A lysine flanked by a proline and a threonine sits in a short loop between two strands of phenylalanine–tRNA ligase from Pichia kudriavzevii. That enzyme is our target, and the binder is a nanobody. All structures and binding effects here are computed rather than measured, so they may be mistaken.

The target sequence: MYPLCLMSLDKRFISQFKENQISIFKPYSKYPGSQRDISFWLPKTEDGNLVKLHENDLMEIVRENAGDLVESVKLTDEFVHPKTGKHSQTYRINYQSMDRNITNDEVNVMNDKTREELVEKFGVQLR

The starting nanobody: QVQLVESGGGLVQAGDSLRLSCAASGLTSSDYVMGWFRQAPGREREFVASINWGDGDTYGTDSVKGRFAISRDNAKNTMYLQMNSLKPEDTAVYYCAAASIDDDSSDWDYWGQGTQVTVSS

In silico complex, binder last:
Amino acid sequence: MYPLCLMSLDKRFISQFKENQISIFKPYSKYPGSQRDISFWLPKTEDGNLVKLHENDLMEIVRENAGDLVESVKLTDEFVHPKTGKHSQTYRINYQSMDRNITNDEVNVMNDKTREELVEKFGVQLR
Amino acid sequence: QVQLVESGGGLVQAGDSLRLSCAASGLTSSDYVMGWFRQAPGREREFVASINWGDGDTYGTDSVKGRFAISRDNAKNTMYLQMNSLKPEDTAVYYCAAASIDDDSSDWDYWGQGTQVTVSS
């Protein structure tokens, strides 16, 4: 718990600005998060161009399946396969509730739906 | 058990064409990628082009794009490299290689002995 970050300690908060460091109060969940990675090969269009997929596109799909349980979606890895030239992306999804524990089974169901929609909407090849 | 044998190398003049072959034996599935490398004297071996044995998709380095074409003949289990508009800087030993498609590293599992290509000016 981080209750002392501390609107009532305004002077300490102001002092941090003076040093060009900003400490901003954020609520913390006492319930553990759950993390999943989704990796895939990007397809090419008929013209041979790489299909564009942005972090926001994935966030929209994850939010449709997980609602407020999604804490973050972040691109964590990207590379070109050295033998085939295929382009890979890996996204890390953190699931977390402010109100309760989330079971692995719940996260797995949500994550499976996200993987299915990625294939359907963007034509990716899961890896 | 896997064997790769290159052929078709030789001495040609600048502007000529040449076709290299790589006969593969002992590869019993379509779950691999085959490729061509070359090594000029005093230089490191460099990737030229590859072909996915399952779907025929190709990939090649920019330095030879438009001049070299990789292809395959599944019935003969043979890969080809068609080299057009050859330049003296294409002079090298050309190697055939193969690897599992599931291997994401830059390492290749099987190599041929190489065939010399010499392009005179």
């Amino acid at each position: 718990m981080y209750p002392l970050c501390l609107m009532s300690l305004d002077k300490r908060f102001i002092s941090q600005f003076k040093e060009n460091q900003i400490s901003i109060f954020k609520p913390y969940s006492k319930y553990p998060g759950s993390q999943r990675d989704i990796s895939f090969w990007l397809p090419k269009t008929e013209d041979g161009n790489l299909v564009k997929l942005h972090e926001n596109d994935l966030m929209e799909i994850v939010r449709e399946n997980a609602g407020d349980l999604v804490e973050s979606v972040k691109l964590t890895d990207e590379f070109v396969h050295p033998k085939t030239g295929k382009h890979s992306q890996t996204y890390r999804i953190n699931y977390q509730s402010m109100d309760r524990n989330i079971t692995n089974d719940e996260v797995n169901v949500m994550n499976d739906k996200t993987r299915e929609e990625l294939v359907e909407k963007f034509g990716v090849q899961l890896r | 058990q896997v064997q790769l044998v290159e052929s078709g190398g030789g001495l040609v003049q600048a502007g000529d064409s040449l076709r290299l072959s790589c006969a593969a034996s002992g590869l019993t599935s379509s779950d691999y990628v085959m490729g061509w490398f070359r090594q000029a004297p005093g230089r490191e071996r460099e990737f030229v082009a590859s072909i996915n044995w399952g779907d025929g998709d190709t990939y090649g380095t920019d330095s030879v794009k438009g001049r070299f074409a990789i292809s395959r003949d599944n019935a003969k289990n043979t890969m080809y490299l068609q080299m057009n508009s050859l330049k003296p800087e294409d002079t090298a030993v050309y190697y055939c290689a193969a690897a599992s498609i599931d291997d994401d590293s830059s390492d290749w599992d099987y190599w041929g002995q190489g065939t010399q290509v010499t392009v005179s000016s």

Numbering runs sequentially along each chain, with no antibody scheme, which makes that lysine the target's K83. Each design adds substitutions to the best binder so far, called the parent.

Is A99F, in the binder's CDR3, predicted to weaken the interaction? The starting nanobody has no reliable placement on the target, so none of its residues has contacts we can trust. Yes, the modelled interaction weakens. The phenylalanine variant is also unplaced, leaving no contacts to explain why.

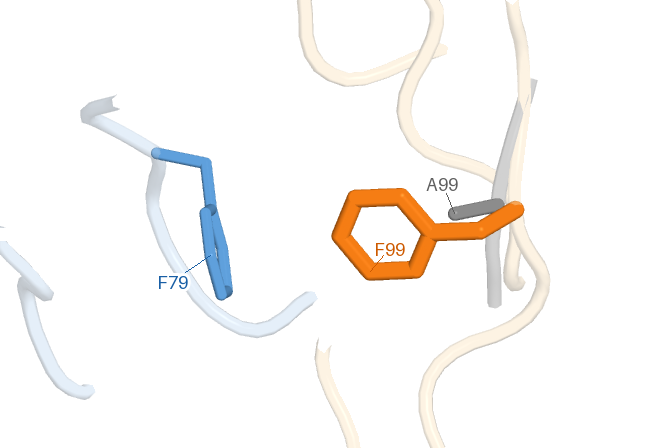
A99F near target F79, with the old side chain in gray, the new one in orange and the target in blue. The close-ups each come from a single predicted structure, whose polar contacts are dashed; the text counts only contacts that most of the models share.

What is the predicted effect of D107F, which swaps a CDR3 aspartate for an aromatic ring? Neutral, and the parent stays. F107 makes a backbone hydrogen bond to target K83, a kind of contact that needs no particular side chain.

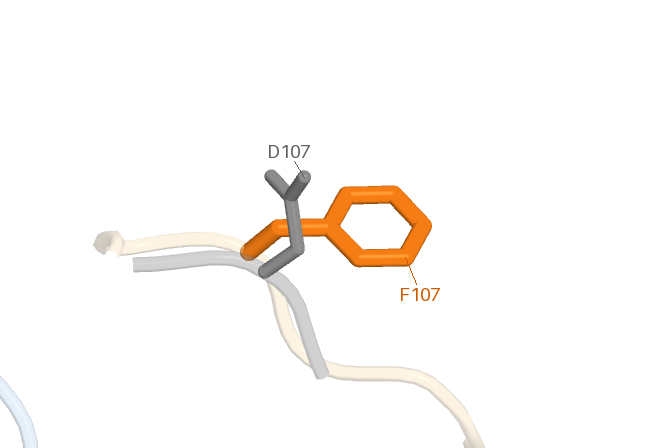
The binder's D107F substitution in close-up.

Is W108Q, replacing a CDR3 tryptophan with a smaller polar residue, expected to improve on the parent? No, it is a step backward. Neither version has a dependable pose, so the cause remains open.

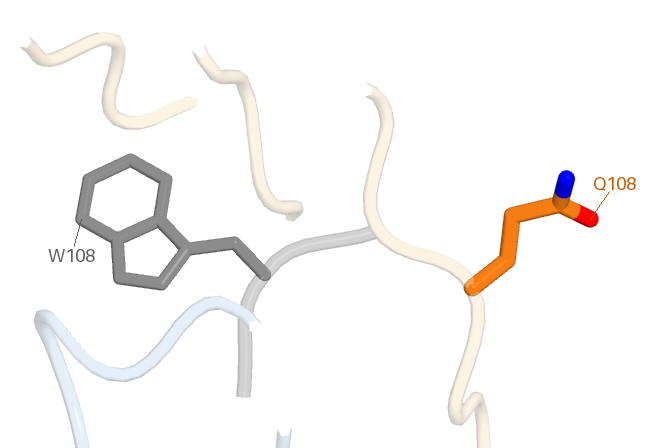
The binder's W108Q substitution in close-up.

Does D103S/S105Y, which removes an acid from CDR3 and adds a ring, weaken predicted binding? Yes, it does. The binder still finds no settled position, and we cannot tell which substitution is responsible.

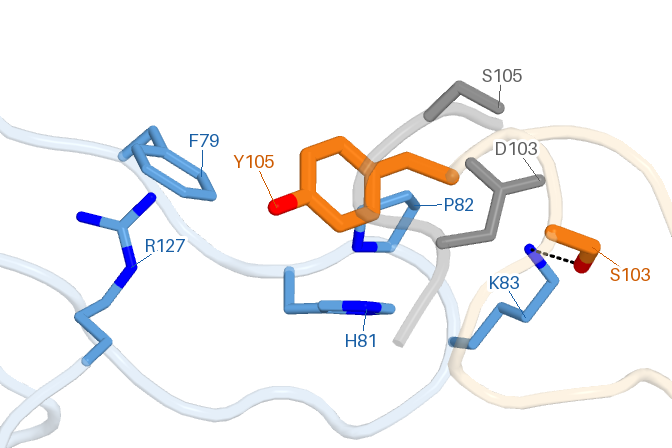
D103S/S105Y with target F79, H81, P82, K83 and R127.

What is the computed effect of S50L/S106K, replacing a serine in CDR2 and another in CDR3? Negative. Again there is no trustworthy interface from which to read a reason.

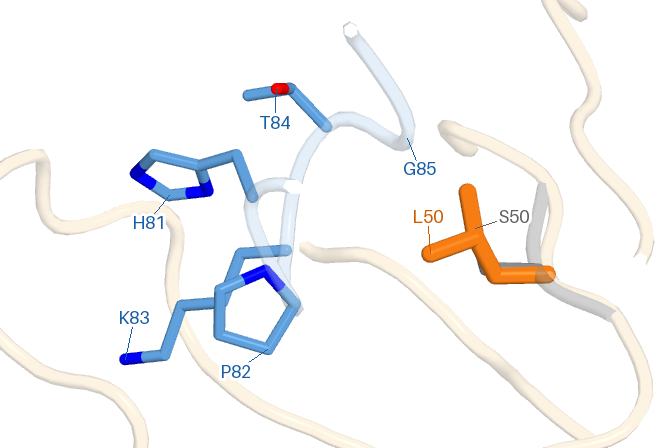
S50L beside the target stretch from H81 to G85.

Is D104Y, trading a CDR3 aspartate for tyrosine, predicted to be an improvement? Yes, and it becomes the parent. The binder now has a credible pose, with Y104 resting against target W41, F79 and H81. A ring probably suits this aromatic patch better than a small charged group, and removing the acid may also ease repulsion from target D77.

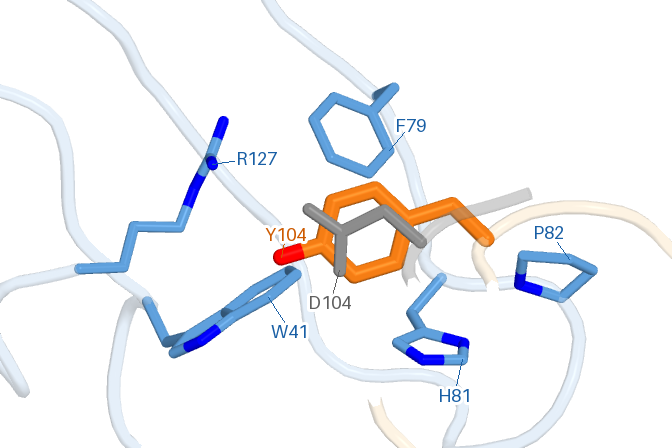
D104Y with target W41, F79, H81, P82 and R127.

Does A99M weaken the modelled interaction? In the new parent, the binder's A99 lies against target K83. Yes, it weakens it greatly, and the pose becomes uncertain. Both phenylalanine and methionine have now done worse here, suggesting room for only a small side chain beside the lysine.

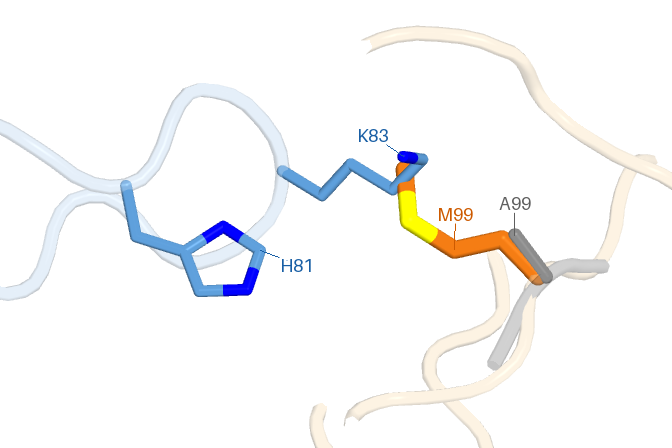
A99M with target H81 and K83.

What does D55F/S105D do to predicted binding? The binder's D55, in CDR2, forms a salt bridge with target K86, while its S105 makes a backbone hydrogen bond to target K83. The effect is negative.

D105 keeps that bond and adds a salt bridge to K83, but the binder's D103 loses its own bridge to the same lysine. F55 only grazes target Q125. The design seems to swap partners at K83 while giving up a charge pair at K86, though neither substitution is tested alone.

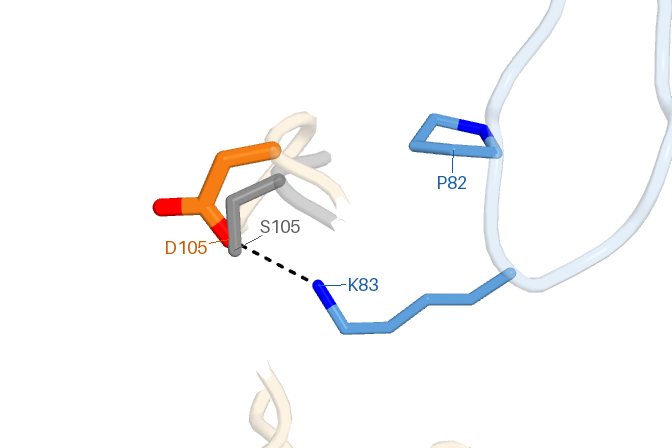
S105D with target P82 and K83.

Should we expect Y59N to improve on the parent, whose CDR2 tyrosine lies across target T84 and G85? No, it is a step backward. N59 still meets T84 but no longer reaches G85. Glycine leaves its backbone exposed, and a broad ring probably covers that surface better than a short amide.

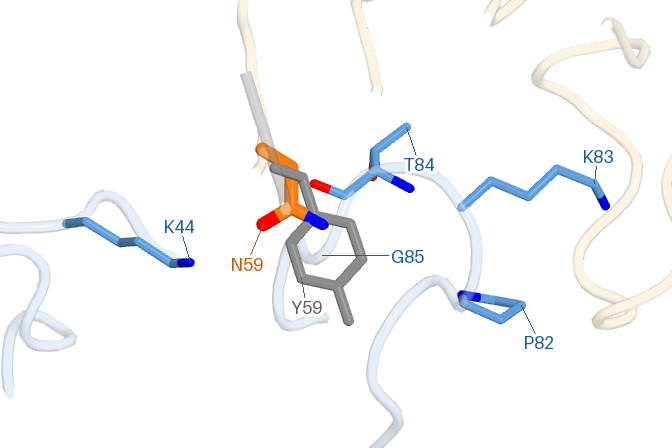
Y59N with target K44, P82, K83, T84 and G85.

Is S50A/D103Y predicted to weaken the interaction? The binder's S50 hydrogen-bonds to the backbone of target K83, and its D103 holds that lysine through a salt bridge and a backbone hydrogen bond. Yes, severely, and no reliable pose remains. Alanine lacks the hydroxyl and tyrosine lacks the charge, so either substitution could loosen the hold on K83.

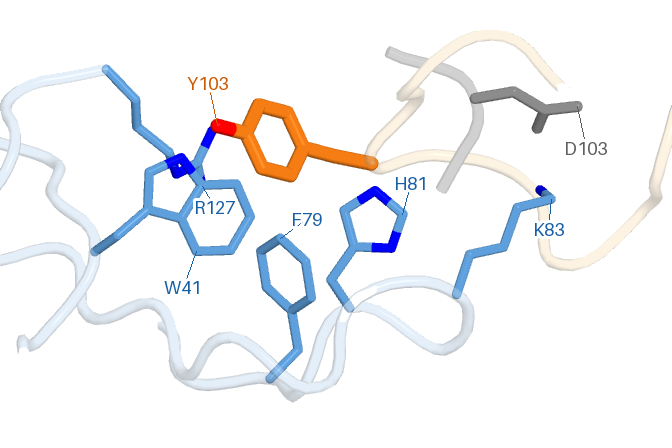
D103Y with target W41, F79, H81, K83 and R127.

How does S105T/S106K affect computed binding? The binder's S105 has its backbone bond to target K83, while S106 only brushes target P82 and K83. Neutral, so the parent is kept.

T105 preserves the bond, and K106 settles against P82 without evident benefit. This tolerance hints that S50L is the costly half of the earlier S50L/S106K, although that design has a different parent.

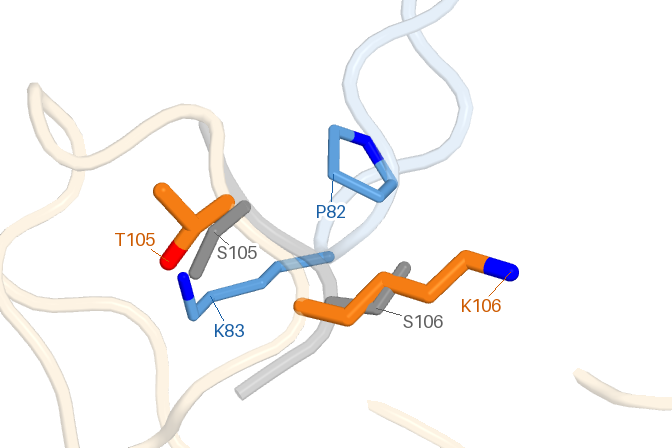
S105T/S106K with target P82 and K83.

Is N52R/Y104L a predicted improvement? The binder's N52, in CDR2, is in light contact with target K86, and its Y104 covers target W41, F79 and H81. No, it falls behind the parent.

R52 gains a hydrogen bond to target Q125 but puts a positive charge close to K86. L104 keeps F79 and H81 while losing W41, and the binder's I101 comes away from target T84. Charge repulsion and reduced packing are both plausible costs.

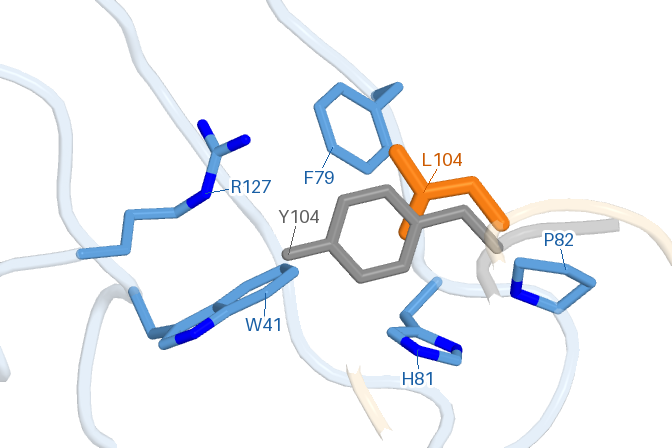
Y104L with target W41, F79, H81, P82 and R127.

Does S105T/D107E weaken the predicted interaction, given that both binder positions make backbone hydrogen bonds to target K83? No, it is essentially unaffected, and the parent stays. Both bonds survive, as one would expect when conservative substitutions leave the main chain to do the work.

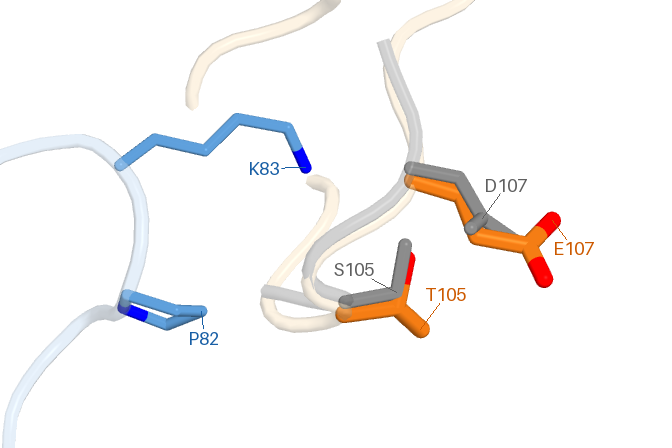
S105T/D107E with target P82 and K83.

What is the modelled effect of N52D/D55F? In the parent, N52 just reaches target K86 and D55 forms a salt bridge with it. Positive, and both substitutions join D104Y in the new parent.

D52 now supplies the bridge to K86, and F55 leans on target Q125. The binder's D57 gains a hydrogen bond to Q125, although its I101 loses contact with target T84. Compare D55F/S105D, which removes the same acid without giving K86 a replacement. Moving the charge to position 52 probably frees position 55 for packing.

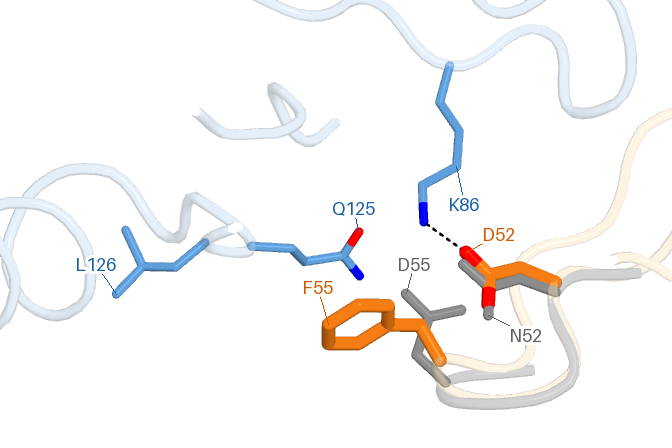
N52D/D55F with target K86, Q125 and L126.

Is Y104R/W108Y expected to improve on this parent? The binder's Y104 sits on target W41, F79 and H81, and its W108 lies against target K83. Yes, it is an improvement, and both substitutions carry forward.

R104 forms a salt bridge with target D77 while still packing against F79, and Y108 keeps the contact with K83. Elsewhere, the binder's F55 now reaches W41, and its D103 gains a backbone hydrogen bond to H81. Arginine may suit this spot because it can lie along a ring and still reach an acid, but its contribution cannot be separated from that of W108Y.

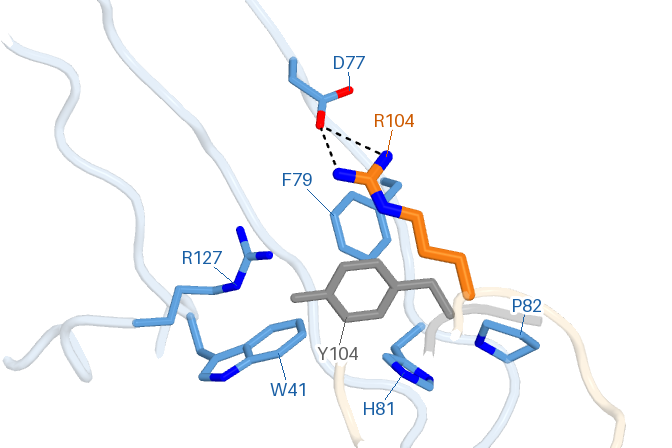
Y104R with target W41, D77, F79, H81, P82 and R127.

Does D57G/S106I weaken computed binding? The binder's D57, in CDR2, packs and forms a salt bridge with target K86 and hydrogen-bonds to target Q125, while its S106 skims target P82 and K83. Yes, by a wide margin, and the binder can no longer be placed with confidence.

Glycine removes a well-connected side chain and may loosen CDR2, making it the likelier cause. A poor fit for the branched isoleucine cannot be excluded.

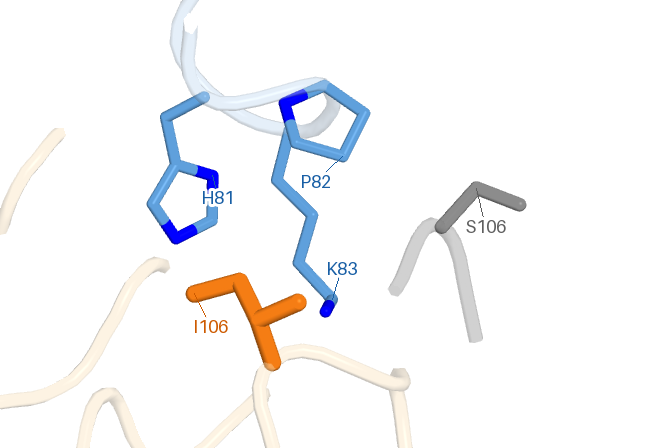
S106I with target H81, P82 and K83.

What is the predicted effect of D103G/S106N? The binder's D103 has backbone hydrogen bonds to target H81 and K83 plus its salt bridge to K83, while S106 makes only glancing contact with target P82 and K83. Strongly negative.

G103 retains the bond to H81 but loses its links to K83, and N106 touches the target as lightly as serine does. That points to the missing aspartate. Every design that replaces D103 does worse, though always with another substitution alongside.

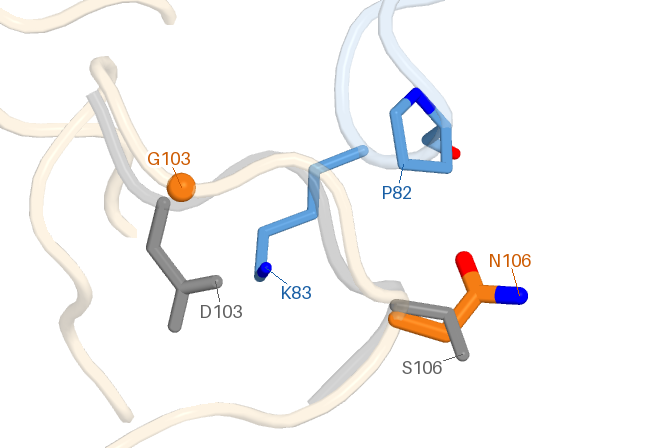
D103G/S106N with target P82 and K83.

The best design overall is N52D/D55F/D104R/W108Y, with position 104 reaching arginine by way of tyrosine. It has a confidently modelled interface and is predicted to bind far better than the starting nanobody.

Its sequence: QVQLVESGGGLVQAGDSLRLSCAASGLTSSDYVMGWFRQAPGREREFVASIDWGFGDTYGTDSVKGRFAISRDNAKNTMYLQMNSLKPEDTAVYYCAAASIDDRSSDYDYWGQGTQVTVSS

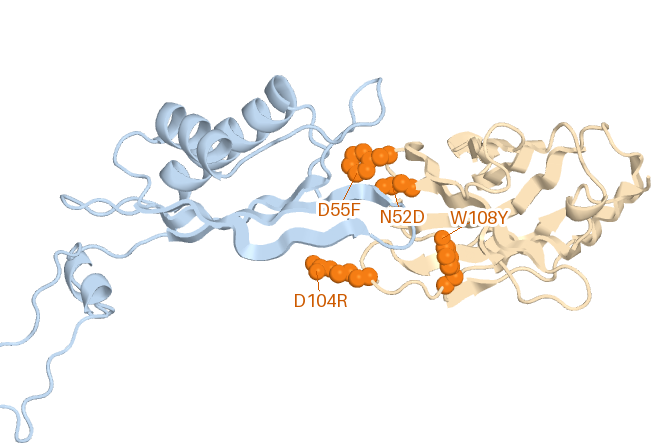
The whole final complex, with the target in pale blue, the binder in pale orange and the side chains that differ from the start as orange spheres.

What does this target want from a binder? The predictions favor a snug enclosure for target K83. On the binder, that means an aspartate at 103 for the charge, a serine at 50 for the lysine's backbone, a small alanine at 99, and packing from V33 and an aromatic residue at 108. Binder positions 105 and 107 contribute backbone bonds and accept conservative substitutions.

Around that core, the predictions favor binder acids at 52 and 57 facing target K86, a phenylalanine at 55 against target W41 and Q125, and a tyrosine at 59 over target T84 and G85. The binder's I101 rests on target H81. At binder position 104, tyrosine is preferred to aspartate, and the best design uses an arginine that spans target F79 and D77.

They argue against bulk at binder position 99, a short amide at 59, and removing S50, D57 or D103. A positive charge beside target K86, or dropping one of its acidic partners without a replacement, also looks unfavorable. Of these warnings, only those for 99 and 59 rest on single substitutions, so the others are less certain.